Substitutions in a minibinder against bacterial riboflavin synthase

The binder covers a patch of bacterial riboflavin synthase made of a largely nonpolar helical face, several neighbouring loops and a little strand. It is 76 residues long and meets this surface with two helices. Nothing here was tested at the bench: all structures and effects on binding are computed predictions.

Target sequence: MFTGLIEEVAKVADVKKSLQGARVCIEATFCSELKVGASIAVNGVCLTVVSCGSHAFEVEVMNETLHLTNISKAKNVNLERAMLATGRFDGHIVSGHIDGVAKFISAREDGFSRVLRFEYPTKQIILKGSICVNGVSLTISGLCENFFEVSIIPHTLKNTNLSALCTGDLVNIETDMIAKYVEKMYRGAQPLKSAIDENFLKEHGF

Starting binder: DPELEENIDEFNETVEELVELINKFKKKREKRGKKASKKEKERDLREAQRRYMKQMRKIYRAFFRIMQALLRLRAQ

Structure prediction before any mutation:
């Protein structure tokens, strides 16, 4: 589980495709702290470390993930290690399971912030909140039927790969897991009091 | 575990509060209907967004406490 707060932007050093998927080599500053089997979000995609070197680690990416995400094409990726048992909470709840890809349309300046526009289906959005874009926790600032906008402060642009987007670039999207849960409960016949229990936690990997 | 059960109950309460909030905004939007001015609709939307995000932050914190409790139990 992740927060959408990026630790570093890293270079993809190599991508080796096979019939089963791909093996991706990523350079990172924290490789000495990694263990094989650790979970890392790579552009918001939860991946498992299969090997670690001094300056790079490798992950295996299944074919389904390659087709549903931008991983096979990304040259620089946002990294976040899985949450620890301790520490403070910031951002939002990010699963690392991508719902789809959005197309970057344009950017405009708005005071000190930059507003990014993405083409993505938004028909179910009655409640606008957090969204995860390439693993970055952002708040939706604008919404229409087929696009959304986010307002991004300079710190976030500097410390993520969002500053390097060009029109037509694909970004990984995860909609808010908690908001999706609430929407399912609001529209379903299930009582809210039974909506979360130990079985729900097990089903979501807890 | 009593701590985990308490945290789950607290989370469910915060989600219930959000559903109530959504229902209130839906009813308010229906009462205003087509007669509301563009400025009135924009103001109501901004207020709804503010309250939604405030409640979502409560939900995130409650869920985080569940996660911390689970990790502590697994470390035992």
């Amino acid at each position: 589980m992740f927060t959408g707060l990026i630790e570093e932007v890293a270079k993809v050093a190599d991508v080796k495709k096979s019939l089963q998927g791909a093996r991706v080599c990523i350079e990172a500053t924290f490789c000495s702290e990694l263990k094989v089997g650790a979970s890392i979000a790579v552009n918001g995609v939860c991946l498992t470390v299969v090997s670690c070197g001094s300056h790079a680690f490798e992950v295996e990416v299944m074919n389904e993930t390659l087709h549903l995400t931008n991983i096979s094409k990304a040259k620089n990726v946002n990294l976040e290690r899985a949450m620890l048992a301790t520490g403070r909470f910031d951002g939002h709840i990010v699963s690392g399971h991508i719902d789809g890809v959005a197309k970057f349309i344009s950017a405009r300046e708005d005071g000190f912030s930059r507003v990014l526009r993405f083409e993505y289906p938004t028909k179910q959005i009655i409640l606008k909140g957090s969204i995860c874009v390439n693993g970055v926790s952002l708040t939706i600032s604008g919404l229409c039927e087929n696009f959304f906008e986010v307002s991004i402060i300079p710190h976030t642009l500097k410390n993520t790969n969002l500053s390097a987007l060009c029109t037509g670039d694909l970004v990984n999207i995860e909609t808010d897991m908690i908001a999706k849960y609430v929407e399912k409960m609001y529209r379903g016949a299930q009582p809210l009091k039974s909506a979360i229990d130990e079985n729900f936690l097990k089903e979501h990997g807890f | 575990d009593p701590e985990l059960e308490e945290n789950i109950d607290e989370f469910n309460e915060t989600v219930e509060e959000l559903v109530e909030l959504i229902n209130k905004f839906k009813k308010k939007r229906e009462k205003r209907g087509k007669k509301a001015s563009k400025k009135e609709k924009e103001r109501d939307l901004r207020e709804a967004q503010r309250r939604y995000m405030k409640q979502m932050r409560k939900i995130y914190r409650a869920f985080f406490r569940i996660m911390q409790a689970l990790l502590r139990l697994r470390a035992q």

Each trial modifies, and is compared with, the best design so far, initially the starting binder. Substituted residues always belong to the binder.

Trial 1. Leu18, in helix 1, rests against the target's Val182, while Arg74, in helix 2, hydrogen-bonds to the backbone of the target's Phe206. Is predicted binding lower or higher after Leu18→Trp and Arg74→Val? Result: Much lower, and the pair is dropped. The binder can no longer be placed reliably. Tryptophan may crowd the target helix, and valine cannot make arginine's hydrogen bond, but the effects cannot be separated.

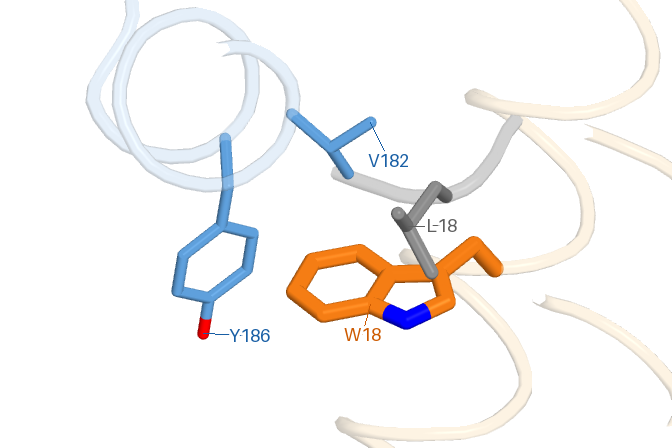
Leu18→Trp beside the target's Val182 and Tyr186, with the old side chain gray, the new one orange and target residues blue. Throughout, dashed lines are the polar contacts of just the one model drawn; the discussion ignores those that don't recur across predictions.

Trial 2. Phe11, in helix 1, contacts the target's Ile178, Tyr181 and Ile196; Phe64, in helix 2, contacts its Met83, Arg88 and Phe89. Would you expect Phe11→His with Phe64→Tyr to destabilise the complex? Result: Yes, the modelled complex is greatly destabilised, and neither is kept. No dependable binding arrangement emerges. Both substitutions add polarity, which may particularly ill suit the nonpolar surroundings of position 11, though this trial cannot assign blame.

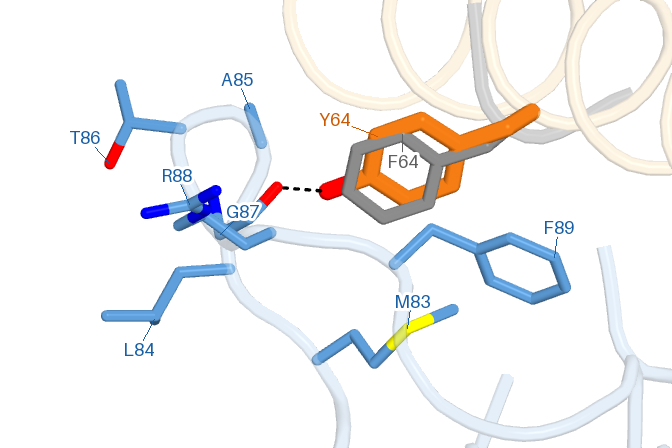
Phe64→Tyr by the target loop from Met83 to Phe89.

Trial 3. Tyr52, in helix 2, only grazes the target's Ala179. Is predicted binding better after Tyr52→Ser, or not? Result: Not better; about the same, so tyrosine stays. Serine makes no lasting target contact, and the binder's Asn23 and Ile66 lose interactions with the target's Tyr186 and Leu201, respectively. The ring apparently contributes little here.

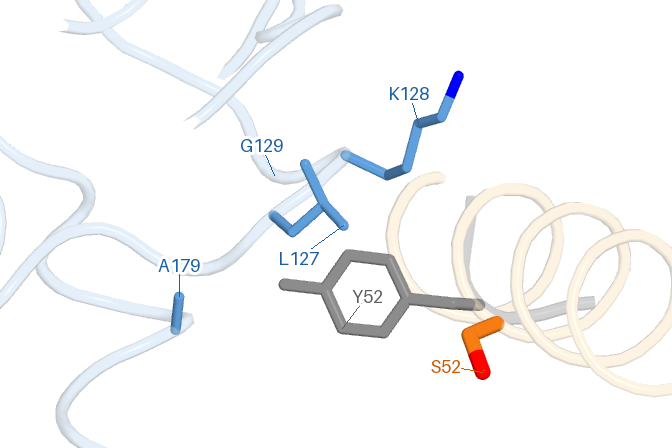
Tyr52→Ser near the target's Leu127, Lys128, Gly129 and Ala179.

Trial 4. Met67, in helix 2, lies against the target's Met1 and Phe206. Should Met67→Val be avoided? Result: Not necessarily; it is predicted to be roughly neutral, and is not adopted. Valine reaches the same partners, although the binder's Phe11 loses touch with the target's Ile178. A shorter nonpolar side chain seems sufficient.

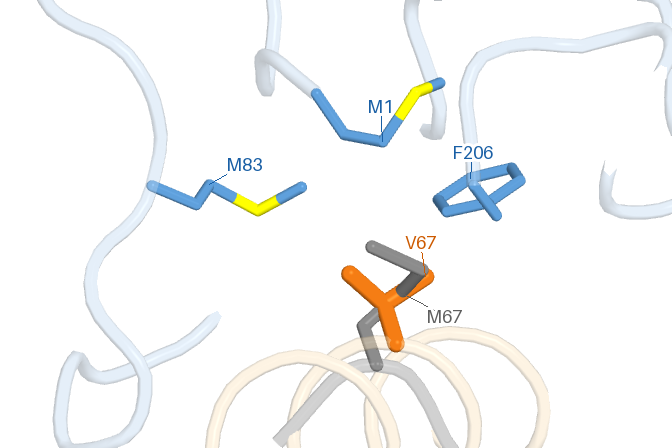
Met67→Val with the target's Met1, Met83 and Phe206.

Trial 5. Phe11 sits against the target's Ile178, Tyr181 and Ile196, and Leu71, in helix 2, against its Ala85. How would Phe11→Leu with Leu71→Tyr change engagement with the target? Result: The pair weakens predicted engagement and is set aside. The binder's placement becomes uncertain. Both trials that replace Phe11 fare poorly, hinting that its ring matters, but each includes another substitution.

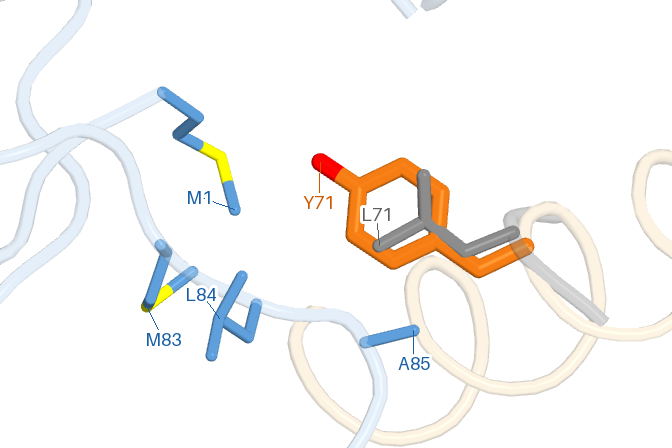
Leu71→Tyr near the target's Met1, Met83, Leu84 and Ala85.

Trial 6. Leu18 rests on Val182 in the target helix. Is predicted binding lower or higher after Leu18→Ala? Result: Much higher, and this becomes the best design so far. Alanine only brushes Val182, but the binder's Val19 now reaches the target's Met185, and its Met56 reaches Val182. The binder gives up hydrogen bonds from Asn23 and Arg74, and Ile66's contact with the target's Leu201. Less bulk may let the helices settle more snugly, which would also fit the poor showing of the pair containing Trp18.

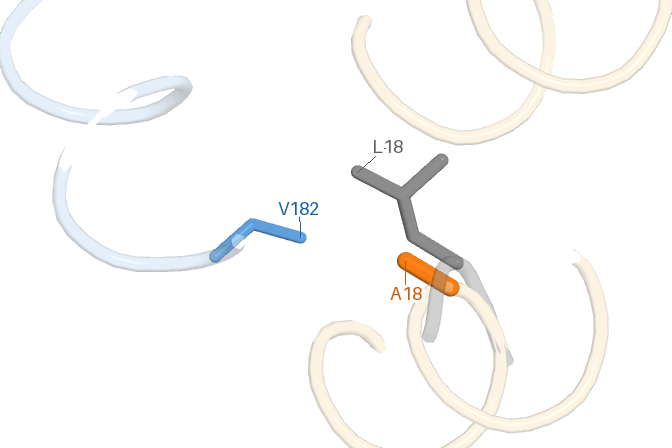
Leu18→Ala opposite the target's Val182.

Trial 7. In the design carrying Ala18, Met67 still touches the target's Met1 and Phe206. Would you expect Met67→Trp to destabilise the complex? Result: No, predicted stability stays about the same, and methionine remains. Tryptophan keeps those partners and adds the target's Met83, Leu84 and Ala85. Among other changes, the binder's Arg74 regains its backbone hydrogen bond while its Gln68 loses one to the target's Gly87. The site appears to accept nonpolar side chains of varied size without rewarding extra contact.

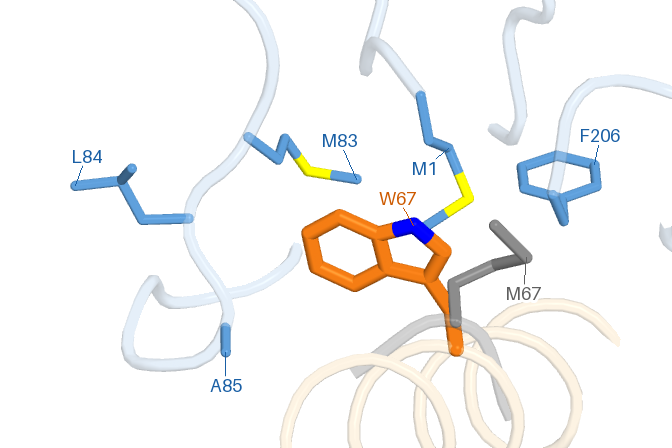
Met67→Trp among the target's Met1, Met83, Leu84, Ala85 and Phe206.

Trial 8. Phe63, in helix 2, nestles among the target's Met1, Ile93, Ile178, Ile196, Leu201 and Phe206. Is predicted binding better after Phe63→His, or not? Result: No, it is far worse, so phenylalanine stays. Histidine retains only Ile93 and Ile178, although the binder's Gln49 gains contact with the target's Lys128. A smaller, polar ring probably fills this hydrophobic pocket poorly and is costly to bury.

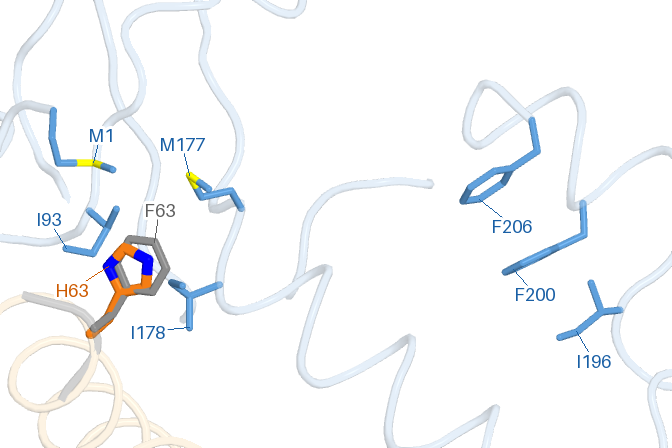
Phe63→His amid target residues including Met1, Ile93, Ile178, Ile196 and Phe206.

Trial 9. Val19, in helix 1, contacts the target's Met185 and Tyr186. Should Val19→Phe be avoided? Result: Yes, predicted binding drops, and valine is retained. Phenylalanine touches the same residues, and the binder's Asn23 recovers its hydrogen bond to Tyr186. However, the binder's Val15 trades the target's Tyr181 for Val182, and its Ile59 leaves the target's Ile178. The larger ring may disturb the fit along the target helix.

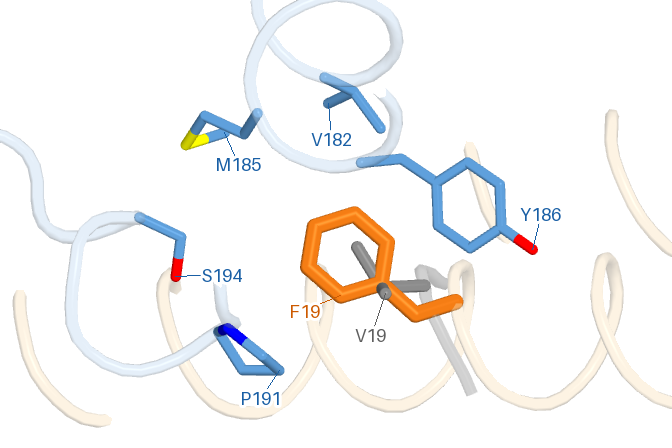
Val19→Phe beside the target's Val182, Met185 and Tyr186.

Trial 10. In helix 2, Met53 lies against the target's Lys128 and Gly129, and Leu71 against its Ala85. How would Met53→Ala with Leu71→Glu change engagement? Result: Predicted engagement weakens greatly, and the pair is discarded. Ala53 has no stable target contact, while Glu71 still touches Ala85. The binder shifts, bringing its Ile22 to the target's Phe206 and taking its Phe64 off the target's Arg88. Lost packing, a new charge beside a nonpolar residue, or both could be responsible.

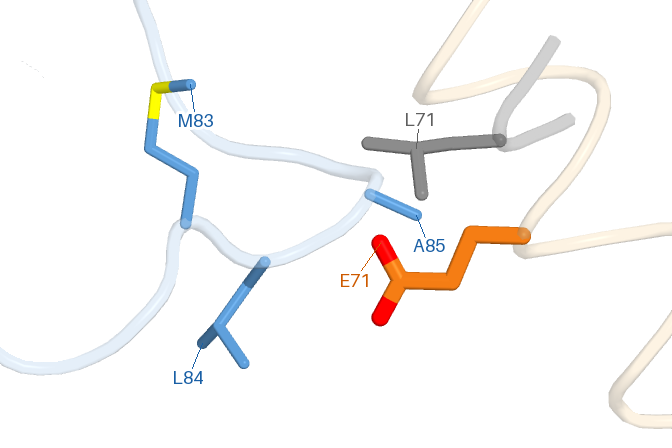
Leu71→Glu near the target's Met83, Leu84 and Ala85.

Trial 11. Ile22, in helix 1, leans on the target's Tyr186. Is predicted binding lower or higher after Ile22→Leu? Result: Higher, and Leu22 joins Ala18 in the best design so far. Leucine has the same partner, so the contacts do not explain the gain. Its different branching or greater preference for helices may help.

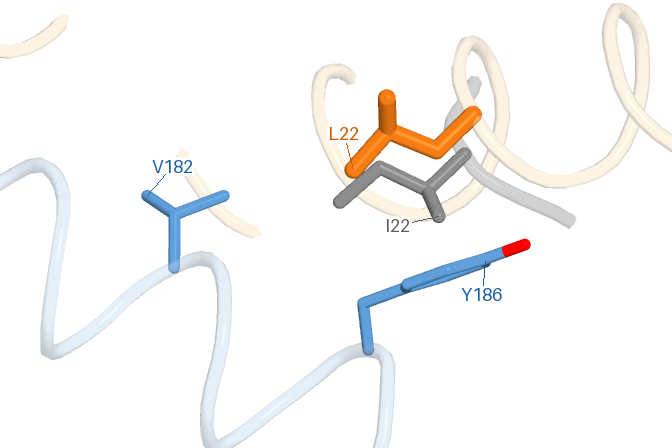
Ile22→Leu with the target's Val182 and Tyr186.

Trial 12. Tyr60, in helix 2, contacts the target's Phe89, His92, Ile93 and Ile178, and both touches and hydrogen-bonds to its Asp176. Would you expect Tyr60→Leu to destabilise the complex? Result: Yes, severely in the prediction, so tyrosine is kept. The binder loses any well-defined position. Leucine offers neither the broad ring nor the hydroxyl, and this partly polar pocket probably favors both.

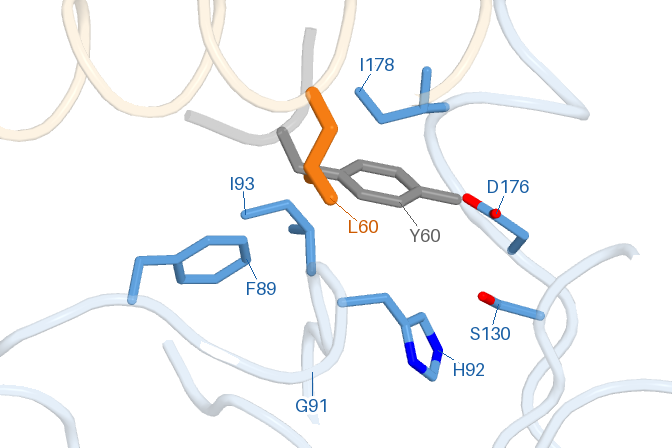
Tyr60→Leu with target residues including Phe89, His92, Ile93, Asp176 and Ile178.

Trial 13. With Ala18 and Leu22 in place, Met67 continues to touch the target's Met1 and Phe206. Is predicted binding better after Met67→Val in this setting, or not? Result: Not better; essentially unchanged, and methionine stays. Valine again keeps both partners, supporting the inference that size matters little here.

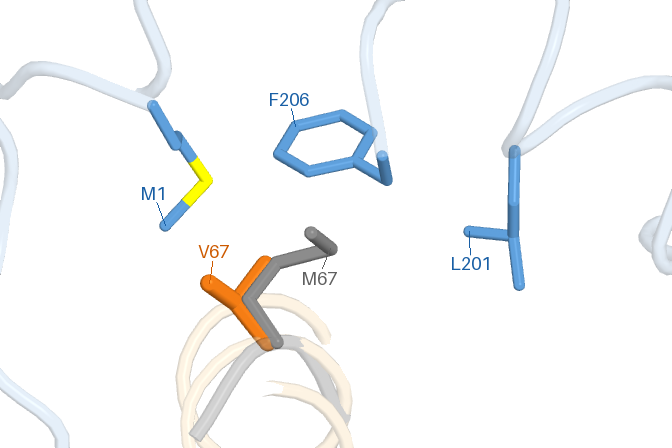
Met67→Val near the target's Met1, Leu201 and Phe206.

Trial 14. Phe64 now lies along the target's Met83, Gly87, Arg88 and Phe89. Should Phe64→Tyr, on its own, be avoided? Result: Not necessarily; it is about neutral in the prediction, and is not carried forward. Tyrosine preserves these contacts and adds a hydrogen bond to the Gly87 backbone, perhaps merely replacing one made by water. This points to Phe11→His as the likelier problem in trial 2, although the surrounding design differs.

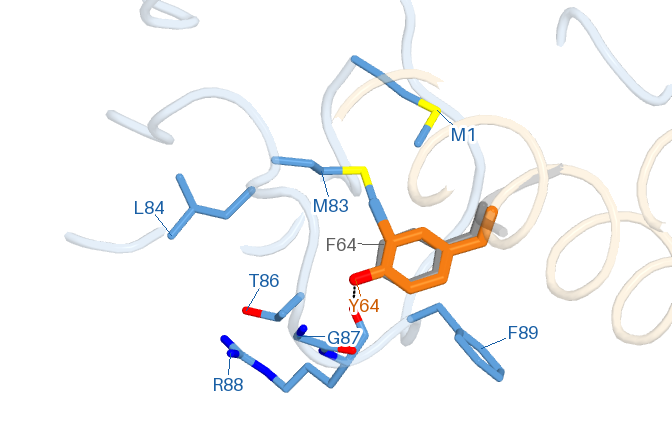
Phe64→Tyr alongside target residues including Met83, Gly87, Arg88 and Phe89.

Trial 15. Thr14, in helix 1, and Leu45, in helix 2, make no persistent target contact. How would Thr14→Asn with Leu45→Glu change engagement? Result: The pair strengthens predicted engagement, and both are kept. Neither new residue holds a target contact, but the binder's Gln49 now hydrogen-bonds to the backbones of the target's Lys128 and Ile140. The binder's Val15 also gains the target's Val182, while its Met53 leaves Lys128. The benefit is probably indirect and cannot be credited to either substitution alone.

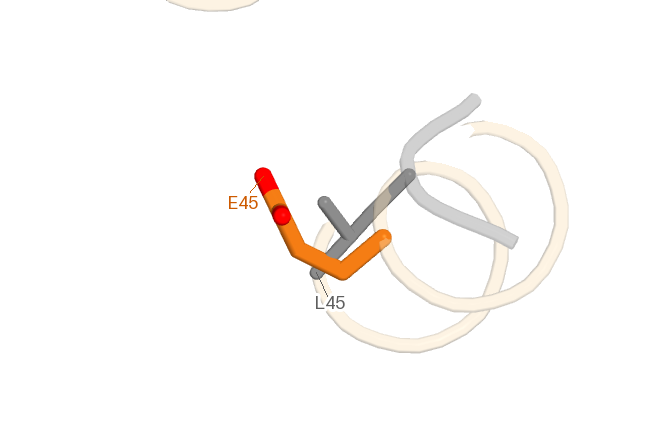
Leu45→Glu, with no target residue close enough to be drawn.

The best design overall carries Thr14→Asn, Leu18→Ala, Ile22→Leu and Leu45→Glu. It is predicted to bind far better than the starting binder, and its interface is modelled with confidence.

Final binder: DPELEENIDEFNENVEEAVELLNKFKKKREKRGKKASKKEKERDEREAQRRYMKQMRKIYRAFFRIMQALLRLRAQ

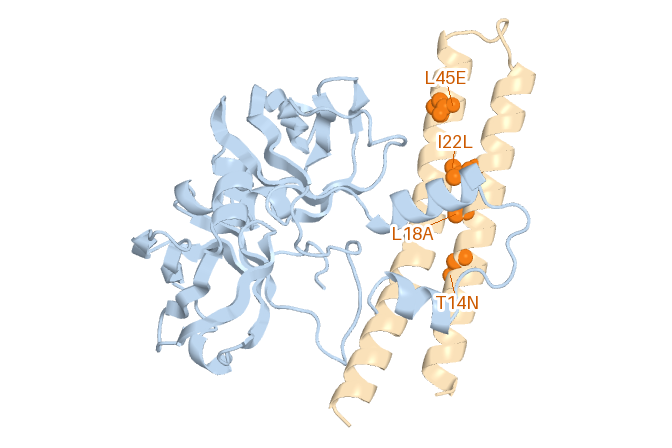
The whole final complex, with the target pale blue, the binder pale orange and side chains that differ from the start as orange spheres.

For this target, the predictions favor an aromatic core on binder helix 2: Phe63 in the hydrophobic pocket formed by the target's Met1, Ile93, Ile178 and Phe206, and Tyr60 hydrogen-bonding to its Asp176 and Ser130. Nearby, binder position 64 accepts phenylalanine or tyrosine, and position 67 accepts valine, methionine or tryptophan. At the edges, the binder's Gln49 and Gln68 bond to target backbone in the final model, though neither is varied.

On binder helix 1, the predictions favor modest nonpolar side chains facing the target's Val182, Met185 and Tyr186: alanine at 18, valine at 19 and leucine at 22. Asn14 and Glu45 are favored as a pair, away from the contact surface. Phe11, Met53 and Leu71 are prudent to keep, although the evidence comes only from paired substitutions. The predictions argue against bulk at binder positions 18 and 19, a polar ring at 63, and losing the tyrosine at 60.